Client: The target is ubiquitin-fold modifier-conjugating enzyme 1: MVDEATKRTLAAIPLLKTRAGPRDKDQWVGRLKEELVSLIKYVENNKKQDNDWFRLESNKEGTRWFGKCWYVHNLLKYEFDVEFDIPVTYPGTAPEIALPELDGKTAKMYRGGKICLTDHFKPLWARNVPKFGIAHAMALGLGPWLAVEIPDLVEKGIIVHKEKTSSE

The starting minibinder is: SEEERERLRREFERALEEYLRVQREAVDAIGSERLLKRWLAVLLAPLFGSPEEPSAEEYRNLIKNLREWRDFLREAQRRRAQQ

Modelled complex:
């Protein structure tokens, strides 16, 4: 049994409560507020640990999300656009996170740059509905995917670190 | 039953011990012991949402989650060894 002090120390991202998707009107607004709290807490903790590795924003309705993520490999910081839509069946179905710049560059990706998480993430998500949200998809979906895939792509020469492209 | 829950608690403890051994071996492949610890914290978050001991079904789910994540880490190690 993990002890109580360890349990408190291991809590990293607030769990969510409201089971509501985009078509659930006021309940969806409540769910979005929970998502914001969860994301803010996660990003703040990441900043404190010198690991500020993503930024997200959404459309007005909270149904289309987009931003950037970063991964450091061999002291170089690689940057990618990230995007996803909230599925109609959310939170029962996890968002399909896409990195469009990497589309077609790895077998661990579906068409449109949607990262492949089926072996470890989808069962985990299903067991934790409605408690997991967008921050958990970043933490347990995209984050681990980057940690495994980006080093491989860099070592194979498939992606190359870009310096700022302005020659000025 | 209480006997079934106790068996699954012991199995969960063994699964966690095995996971932690694999996690220690995976530090070089992932490049960050801190990331590994953060991922484990998120995986175990359901334990922290209740003051009561997990049910038999909850232990089964935690065991499955740990074993799936163990296998993810082993795959990551294997891929790094091929580089």
């Amino acid at each position: 049994m993990v002890d109580e002090a360890t349990k408190r120390t291991l809590a990293a991202i607030p769990l969510l409560k409201t089971r509501a998707g985009p078509r659930d009107k006021d309940q969806w607004v409540g769910r979005l507020k929970e998502e914001l709290v969860s994301l803010i807490k996660y990003v703040e903790n990441n900043k404190k640990q010198d690991n500020d590795w993503f930024r997200l924003e959404s459309n007005k309705e909270g149904t289309r999300w987009f931003g950037k993520c970063w991964y450091v490999h061999n002291l170089l910081k690689y940057e990618f656009d990230v995007e996803f839509d909230i599925p109609v069946t959310y939170p029962g179905t996890a968002p399909e996170i896409a990195l469009p710049e990497l589309d077609g560059k790895t077998a661990k990706m579906y068409r449109g740059g949607k990262i492949c998480l089926t072996d470890h993430f989808k069962p985990l998500w299903a067991r934790n509905v409605p408690k997991f949200g967008i921050a958990h998809a970043m933490a347990l979906g995209l984050g681990p995917w980057l940690a495994v895939e980006i080093p491989d792509l860099v070592e194979k020469g498939i992606i190359v670190h870009k310096e700022k492209t302005s020659s000025e | 039953s209480e006997e079934e829950r106790e068996r699954l608690r012991r199995e969960f403890e063994r699964a966690l011990e095995e996971y932690l051994r694999v996690q220690r071996e995976a530090v070089d492949a992932i490049g960050s012991e801190r990331l590994l610890k953060r991922w484990l914290a998120v995986l175990l978050a359901p334990l922290f949402g209740s003051p009561e001991e997990p049910s038999a079904e909850e232990y089964r789910n935690l065991i499955k989650n740990l074993r799936e994540w163990r296998d993810f880490l082993r795959e990551a190690q294997r891929r790094r060894a091929q580089q």

Consultant: All structures and binding effects here are computed, not measured, and may be mistaken.

Client: How does the binder mutant Arg9 to Trp compare with the starting design in predicted affinity?

Consultant: It falls far short. Arg9, in the binder's first helix, has no steady contact with the target, and the mutant has no reliable bound arrangement. The contacts do not explain this loss. The starting design remains the baseline.

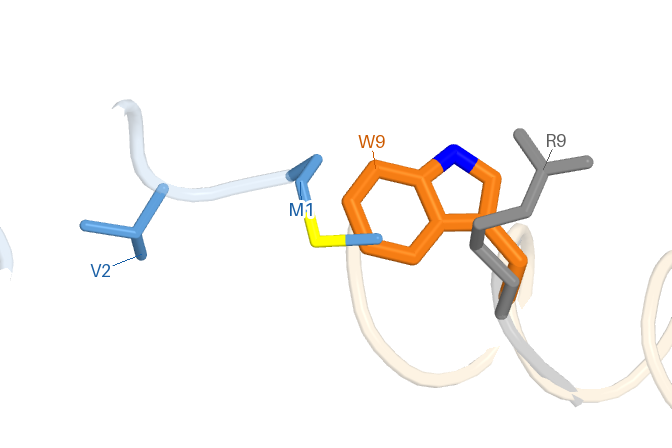
Arg9 to Trp is overlaid on the baseline pose, with the old side chain gray, the new one orange, and target Met1 and Val2 blue. Each close-up shows one of several predicted models, with close polar atoms joined by dashes; the discussion ignores those that don't recur across predictions.

Client: True or false: Gln83 to Phe changes predicted binding very little.

Consultant: False; predicted binding deteriorates sharply. Gln83, at the binder's tail, hydrogen-bonds to target Asp152. A phenylalanine side chain cannot make that bond, which may be part of why no convincing complex emerges.

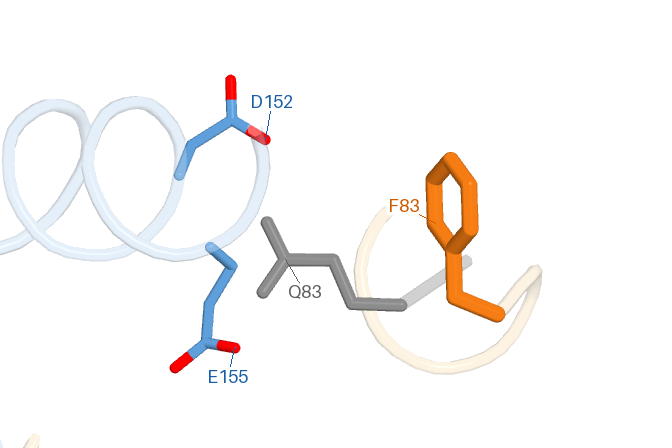
Gln83 to Phe is overlaid on the baseline pose near target Asp152 and Glu155.

Client: Does Leu43 to Tyr sacrifice modelled binding strength?

Consultant: Yes, a great deal. Leu43, in the binder's second helix, rests against target Leu124, whereas the mutant cannot be placed with confidence. Tyrosine's larger ring and polar hydroxyl probably fit this hydrophobic spot poorly.

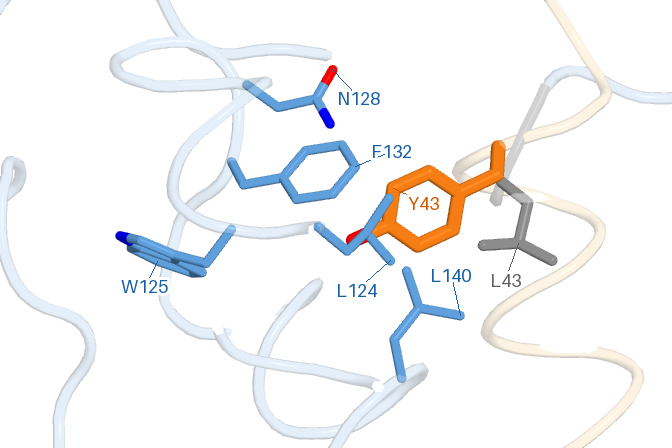
Leu43 to Tyr is overlaid on the baseline pose among target Leu124, Trp125, Asn128, Phe132 and Leu140.

Client: How does Ala41 to Glu compare with the baseline?

Consultant: Its predicted affinity is far lower. Ala41, also in the second helix, sits against target Leu10. Glutamate would bring bulk and charge to that nonpolar contact, a plausible reason the mutant finds no dependable fit.

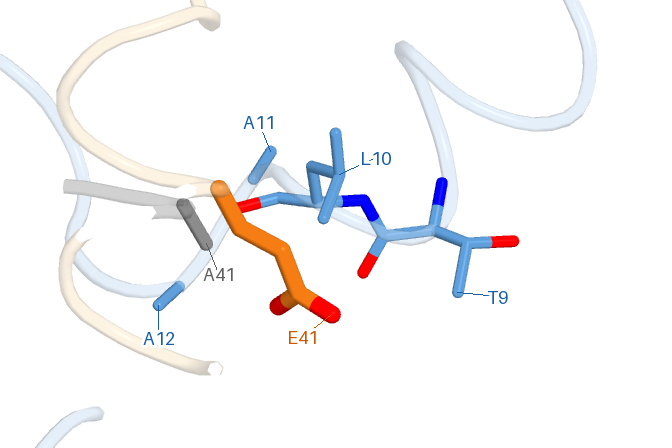
Ala41 to Glu is overlaid on the baseline pose beside target Thr9, Leu10, Ala11 and Ala12.

Client: True or false: Lys37 to Arg makes little difference.

Consultant: False; predicted binding improves. Lys37, in the second helix, has no lasting partner, while arginine keeps the positive charge and reaches target Ala5.

Elsewhere, binder Leu40 meets target Thr6, binder Trp69 meets target Leu124, and binder Glu58 forms a salt bridge with target Lys131. Binder Phe48 and Arg80 lose their packing against target Lys7 and Pro151, respectively. The benefit may therefore come from several small adjustments. Arg37 joins the baseline.

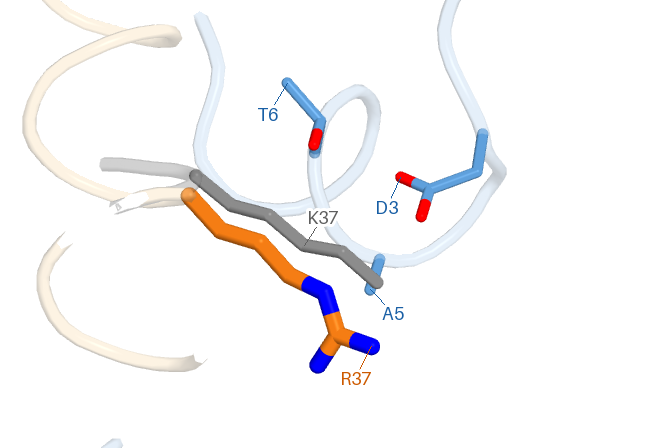
Lys37 to Arg is shown with target Asp3, Ala5 and Thr6.

Client: Does Leu44 to Gln cost binding strength?

Consultant: Yes, the predicted loss is large. Leu44, in the second helix, only grazes target Val2 and Leu10, yet with polar glutamine the complex becomes uncertain. Its hydrophobic character may matter more than those light contacts suggest.

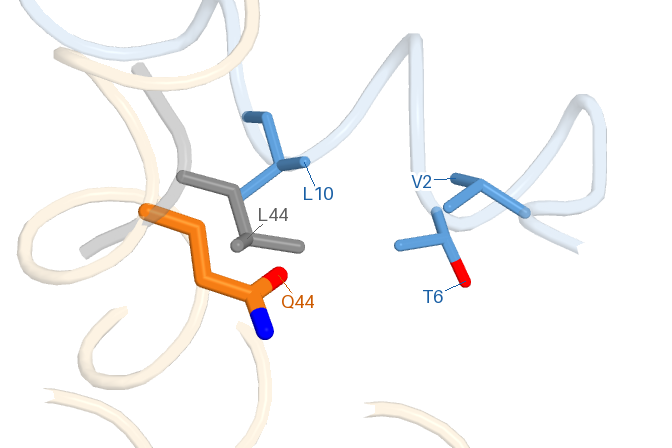
Leu44 to Gln is shown with target Val2, Thr6 and Leu10.

Client: Where does Gly49 to Glu stand against the baseline?

Consultant: It comes out ahead in predicted affinity. Gly49, in a binder loop, makes no consistent contact. Glutamate lies against target Leu15 and pairs with target Lys131, which gives up its salt bridge to binder Glu58. Since one bridge replaces another, the added packing may be what helps. Glu49 is carried forward with Arg37.

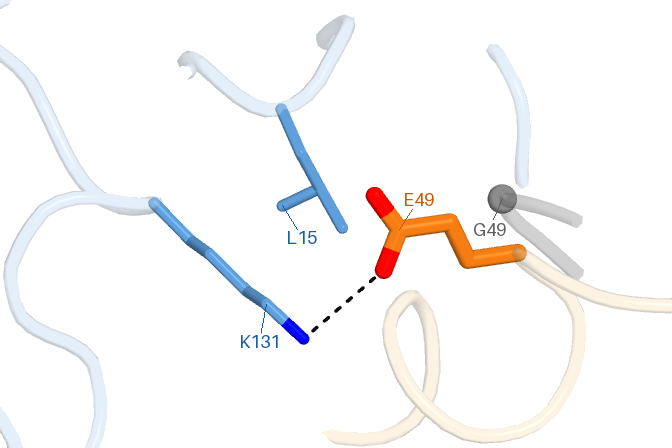
Gly49 to Glu is shown with target Leu15 and Lys131.

Client: True or false: Asn65 to Gln leaves modelled binding much as it is.

Consultant: True. Asn65, in the binder's third helix, touches target Leu124 and hydrogen-bonds to target Arg127. Glutamine keeps the first contact and bonds to target Asn128 instead. Binder Phe48 gains target Val2, while binder Trp69 loses target Leu124. The longer neutral amide seems an even trade, and the baseline keeps Asn65.

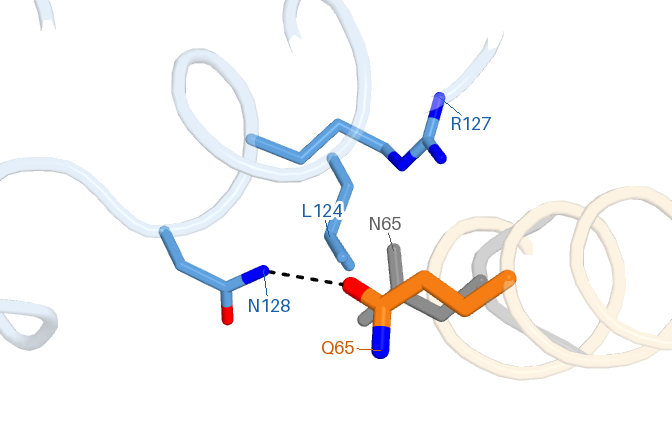
Asn65 to Gln is shown with target Leu124, Arg127 and Asn128.

Client: Does Ala41 to Met give up binding strength?

Consultant: Yes, predicted strength drops steeply. In the current baseline, Ala41 nestles against target Thr9 and Leu10. Methionine holds no steady contact, and the binder shifts. Binder Arg79 moves away from the like charge of target Lys108, but any relief appears insufficient. With glutamate also faring badly, position 41 seems to have room only for something small.

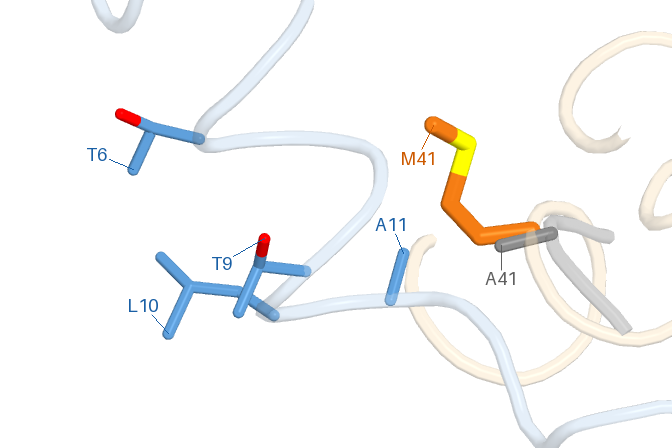
Ala41 to Met is shown with target Thr6, Thr9, Leu10 and Ala11.

Client: How does Arg37 to Tyr compare in expected affinity?

Consultant: It falls short of the baseline, where Arg37 now just brushes target Asp3 and Thr6. Tyrosine makes only a glancing contact with target Leu10. Losing a positive charge near the aspartate could matter, though such faint contacts explain little. Arg37 stays.

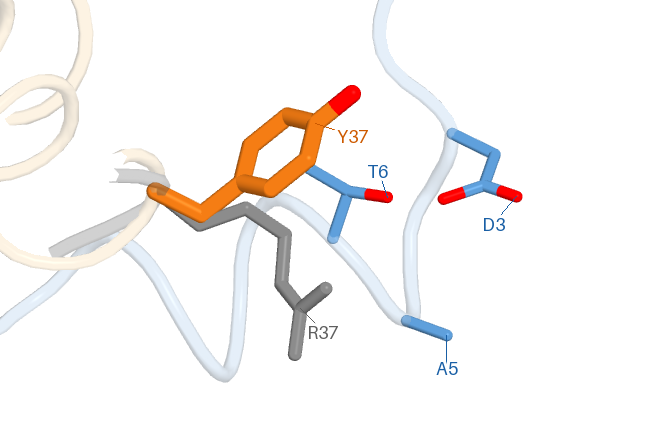
Arg37 to Tyr is shown with target Asp3, Ala5 and Thr6.

Client: True or false: Arg80 to Leu has little effect.

Consultant: False; computed binding is far worse, with no trustworthy placement on the target. Arg80, in the third helix, hydrogen-bonds to the backbone of target Ala147 and Val148. Leucine's side chain cannot donate those bonds, so this end of the helix may lose an anchor.

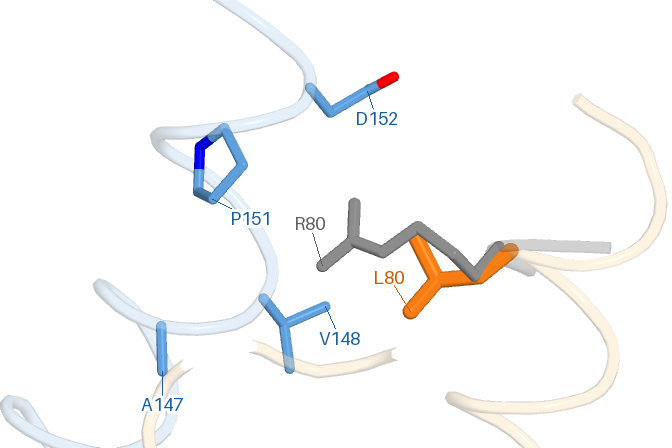
Arg80 to Leu is overlaid on the baseline pose near target Ala147, Val148, Pro151 and Asp152.

Client: Does Leu44 to Lys sacrifice binding strength?

Consultant: Yes, heavily, according to the prediction. Leucine's light touch on target Val2 and Leu10 gives way to a poorly defined complex. Lysine and glutamine both put a polar tip here, so leucine may be needed to cover a nonpolar edge or to support the binder's own fold.

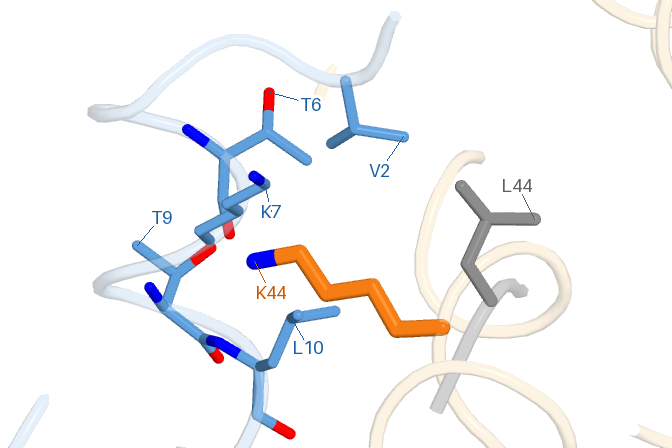
Leu44 to Lys is overlaid on the baseline pose near target Val2, Thr6, Lys7, Thr9 and Leu10.

Client: How does Ala45 to Ile measure up to the baseline?

Consultant: Its predicted affinity is lower. Ala45, in the second helix, contacts target Leu15, and isoleucine reaches target Leu10 as well. Binder Arg38 gains a hydrogen bond to target Asn45, but target His120 loses both its hydrogen bond with binder Glu68 and its packing with binder Asp71. Extra bulk on one helix may unsettle the other.

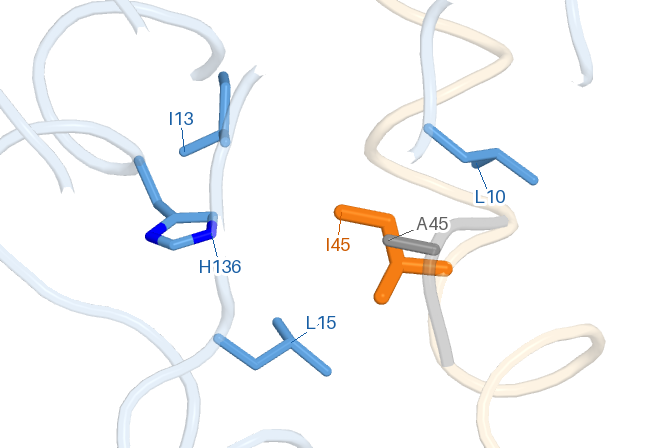
Ala45 to Ile is shown with target Leu10, Ile13, Leu15 and His136.

Client: True or false: Asn65 to Asp hardly alters binding.

Consultant: False; modelled binding deteriorates greatly. Aspartate turns the hydrogen bond with target Arg127 into a salt bridge, but both it and binder Trp69 lose contact with target Leu124. Binder Asp71 also leaves target His120, while binder Glu49 and Arg80 gain packing against target Lys131 and Pro151, respectively. A charge beside that leucine may cost more than the bridge returns.

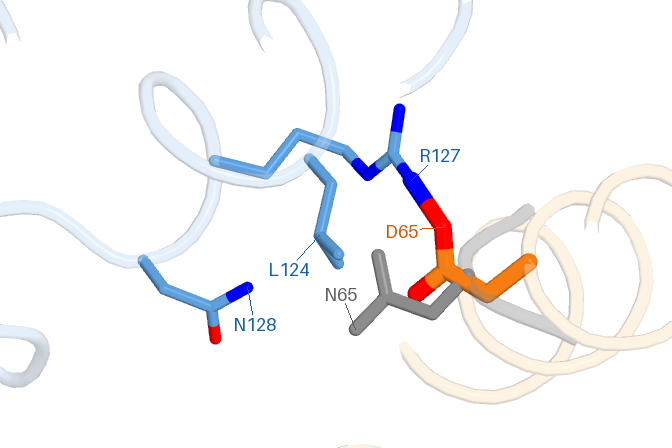
Asn65 to Asp is shown with target Leu124, Arg127 and Asn128.

Client: Does Asn65 to Phe cost predicted strength?

Consultant: Yes, a large amount. The ring lies against target Leu124, Arg127 and Asn128 but cannot supply asparagine's hydrogen bond. Binder Trp69 loses target Leu124, and target His120 loses its bond to binder Glu68 and its contact with binder Asp71. Taken together, the substitutions here suggest a preference for a neutral amide.

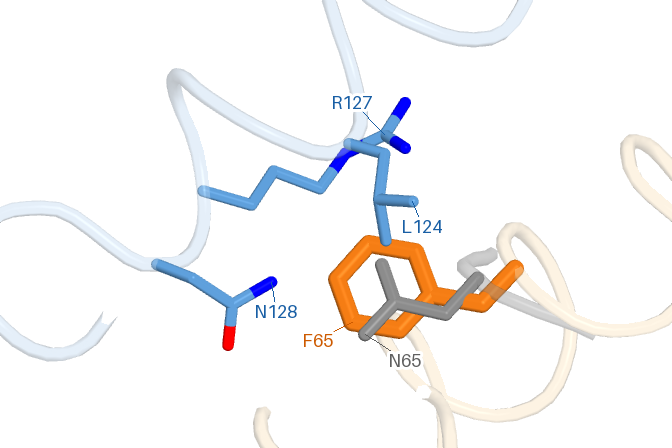
Asn65 to Phe is shown with target Leu124, Arg127 and Asn128.

Client: How does Lys64 to Glu compare with the baseline?

Consultant: It is predicted to bind better. Lys64, in the third helix, lies against target Arg127, putting two positive residues together. Glutamate keeps the contact and adds a salt bridge, probably turning repulsion into attraction. Glu64 enters the baseline.

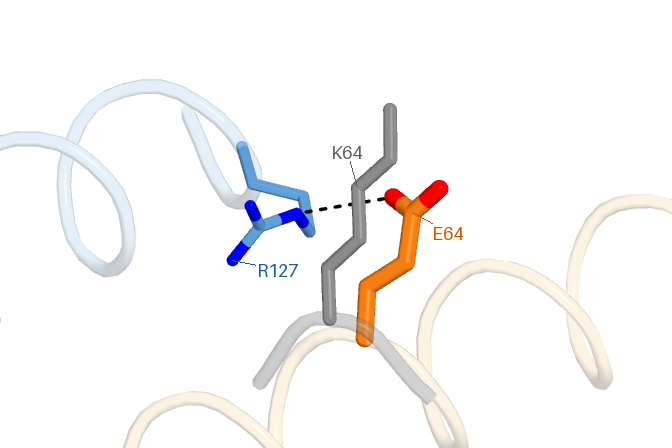
Lys64 to Glu is shown with target Arg127.

Client: Which design ranks best overall?

Consultant: The one combining Lys37 to Arg, Gly49 to Glu and Lys64 to Glu. Its predicted binding is far better than the starting design's, and its interface is modelled with confidence.

Its sequence is: SEEERERLRREFERALEEYLRVQREAVDAIGSERLLRRWLAVLLAPLFESPEEPSAEEYRNLIENLREWRDFLREAQRRRAQQ

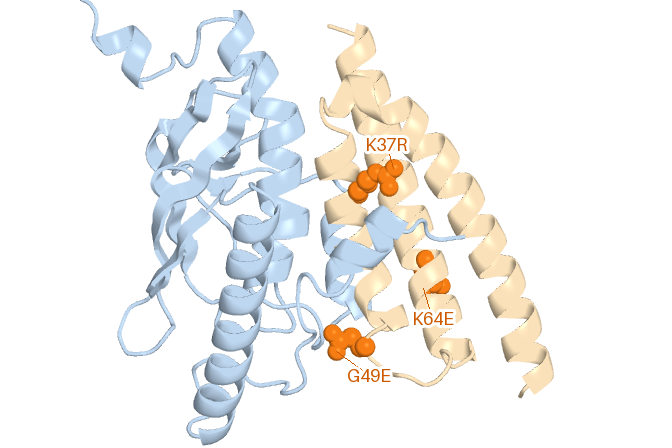
The whole final complex shows the target in pale blue and the binder in pale orange, with the substituted Arg37, Glu49 and Glu64 side chains as orange spheres.

Client: What does this target want from a binder?

Consultant: The predictions favor a hydrophobic face built from the second and third helices. Binder Trp39, Val42, Leu43, Trp69 and Phe72 cover target Ile13, Leu124, Leu140, Pro144, Ala147 and Val148, although only Leu43 among them is probed by a substitution.

Around that face they favor complementary charges: binder Glu64 and Glu68 against target Arg127, and binder Arg79 against target Glu149. Binder position 37 does best with arginine, and 65 with a neutral amide. Position 49 benefits from glutamate, which still touches target Leu15 in the final model, though its salt bridge does not persist. Binder Arg9, Arg80 and Gln83 look worth keeping too, despite not being among the final model's main contacts.

They disfavor enlarging binder Ala41 or Ala45, making Leu44 polar, and placing tyrosine at 37 or 43, or aspartate or phenylalanine at 65. An added contact or salt bridge can accompany weaker predicted binding, so each is best weighed against what the rest of the interface gives up.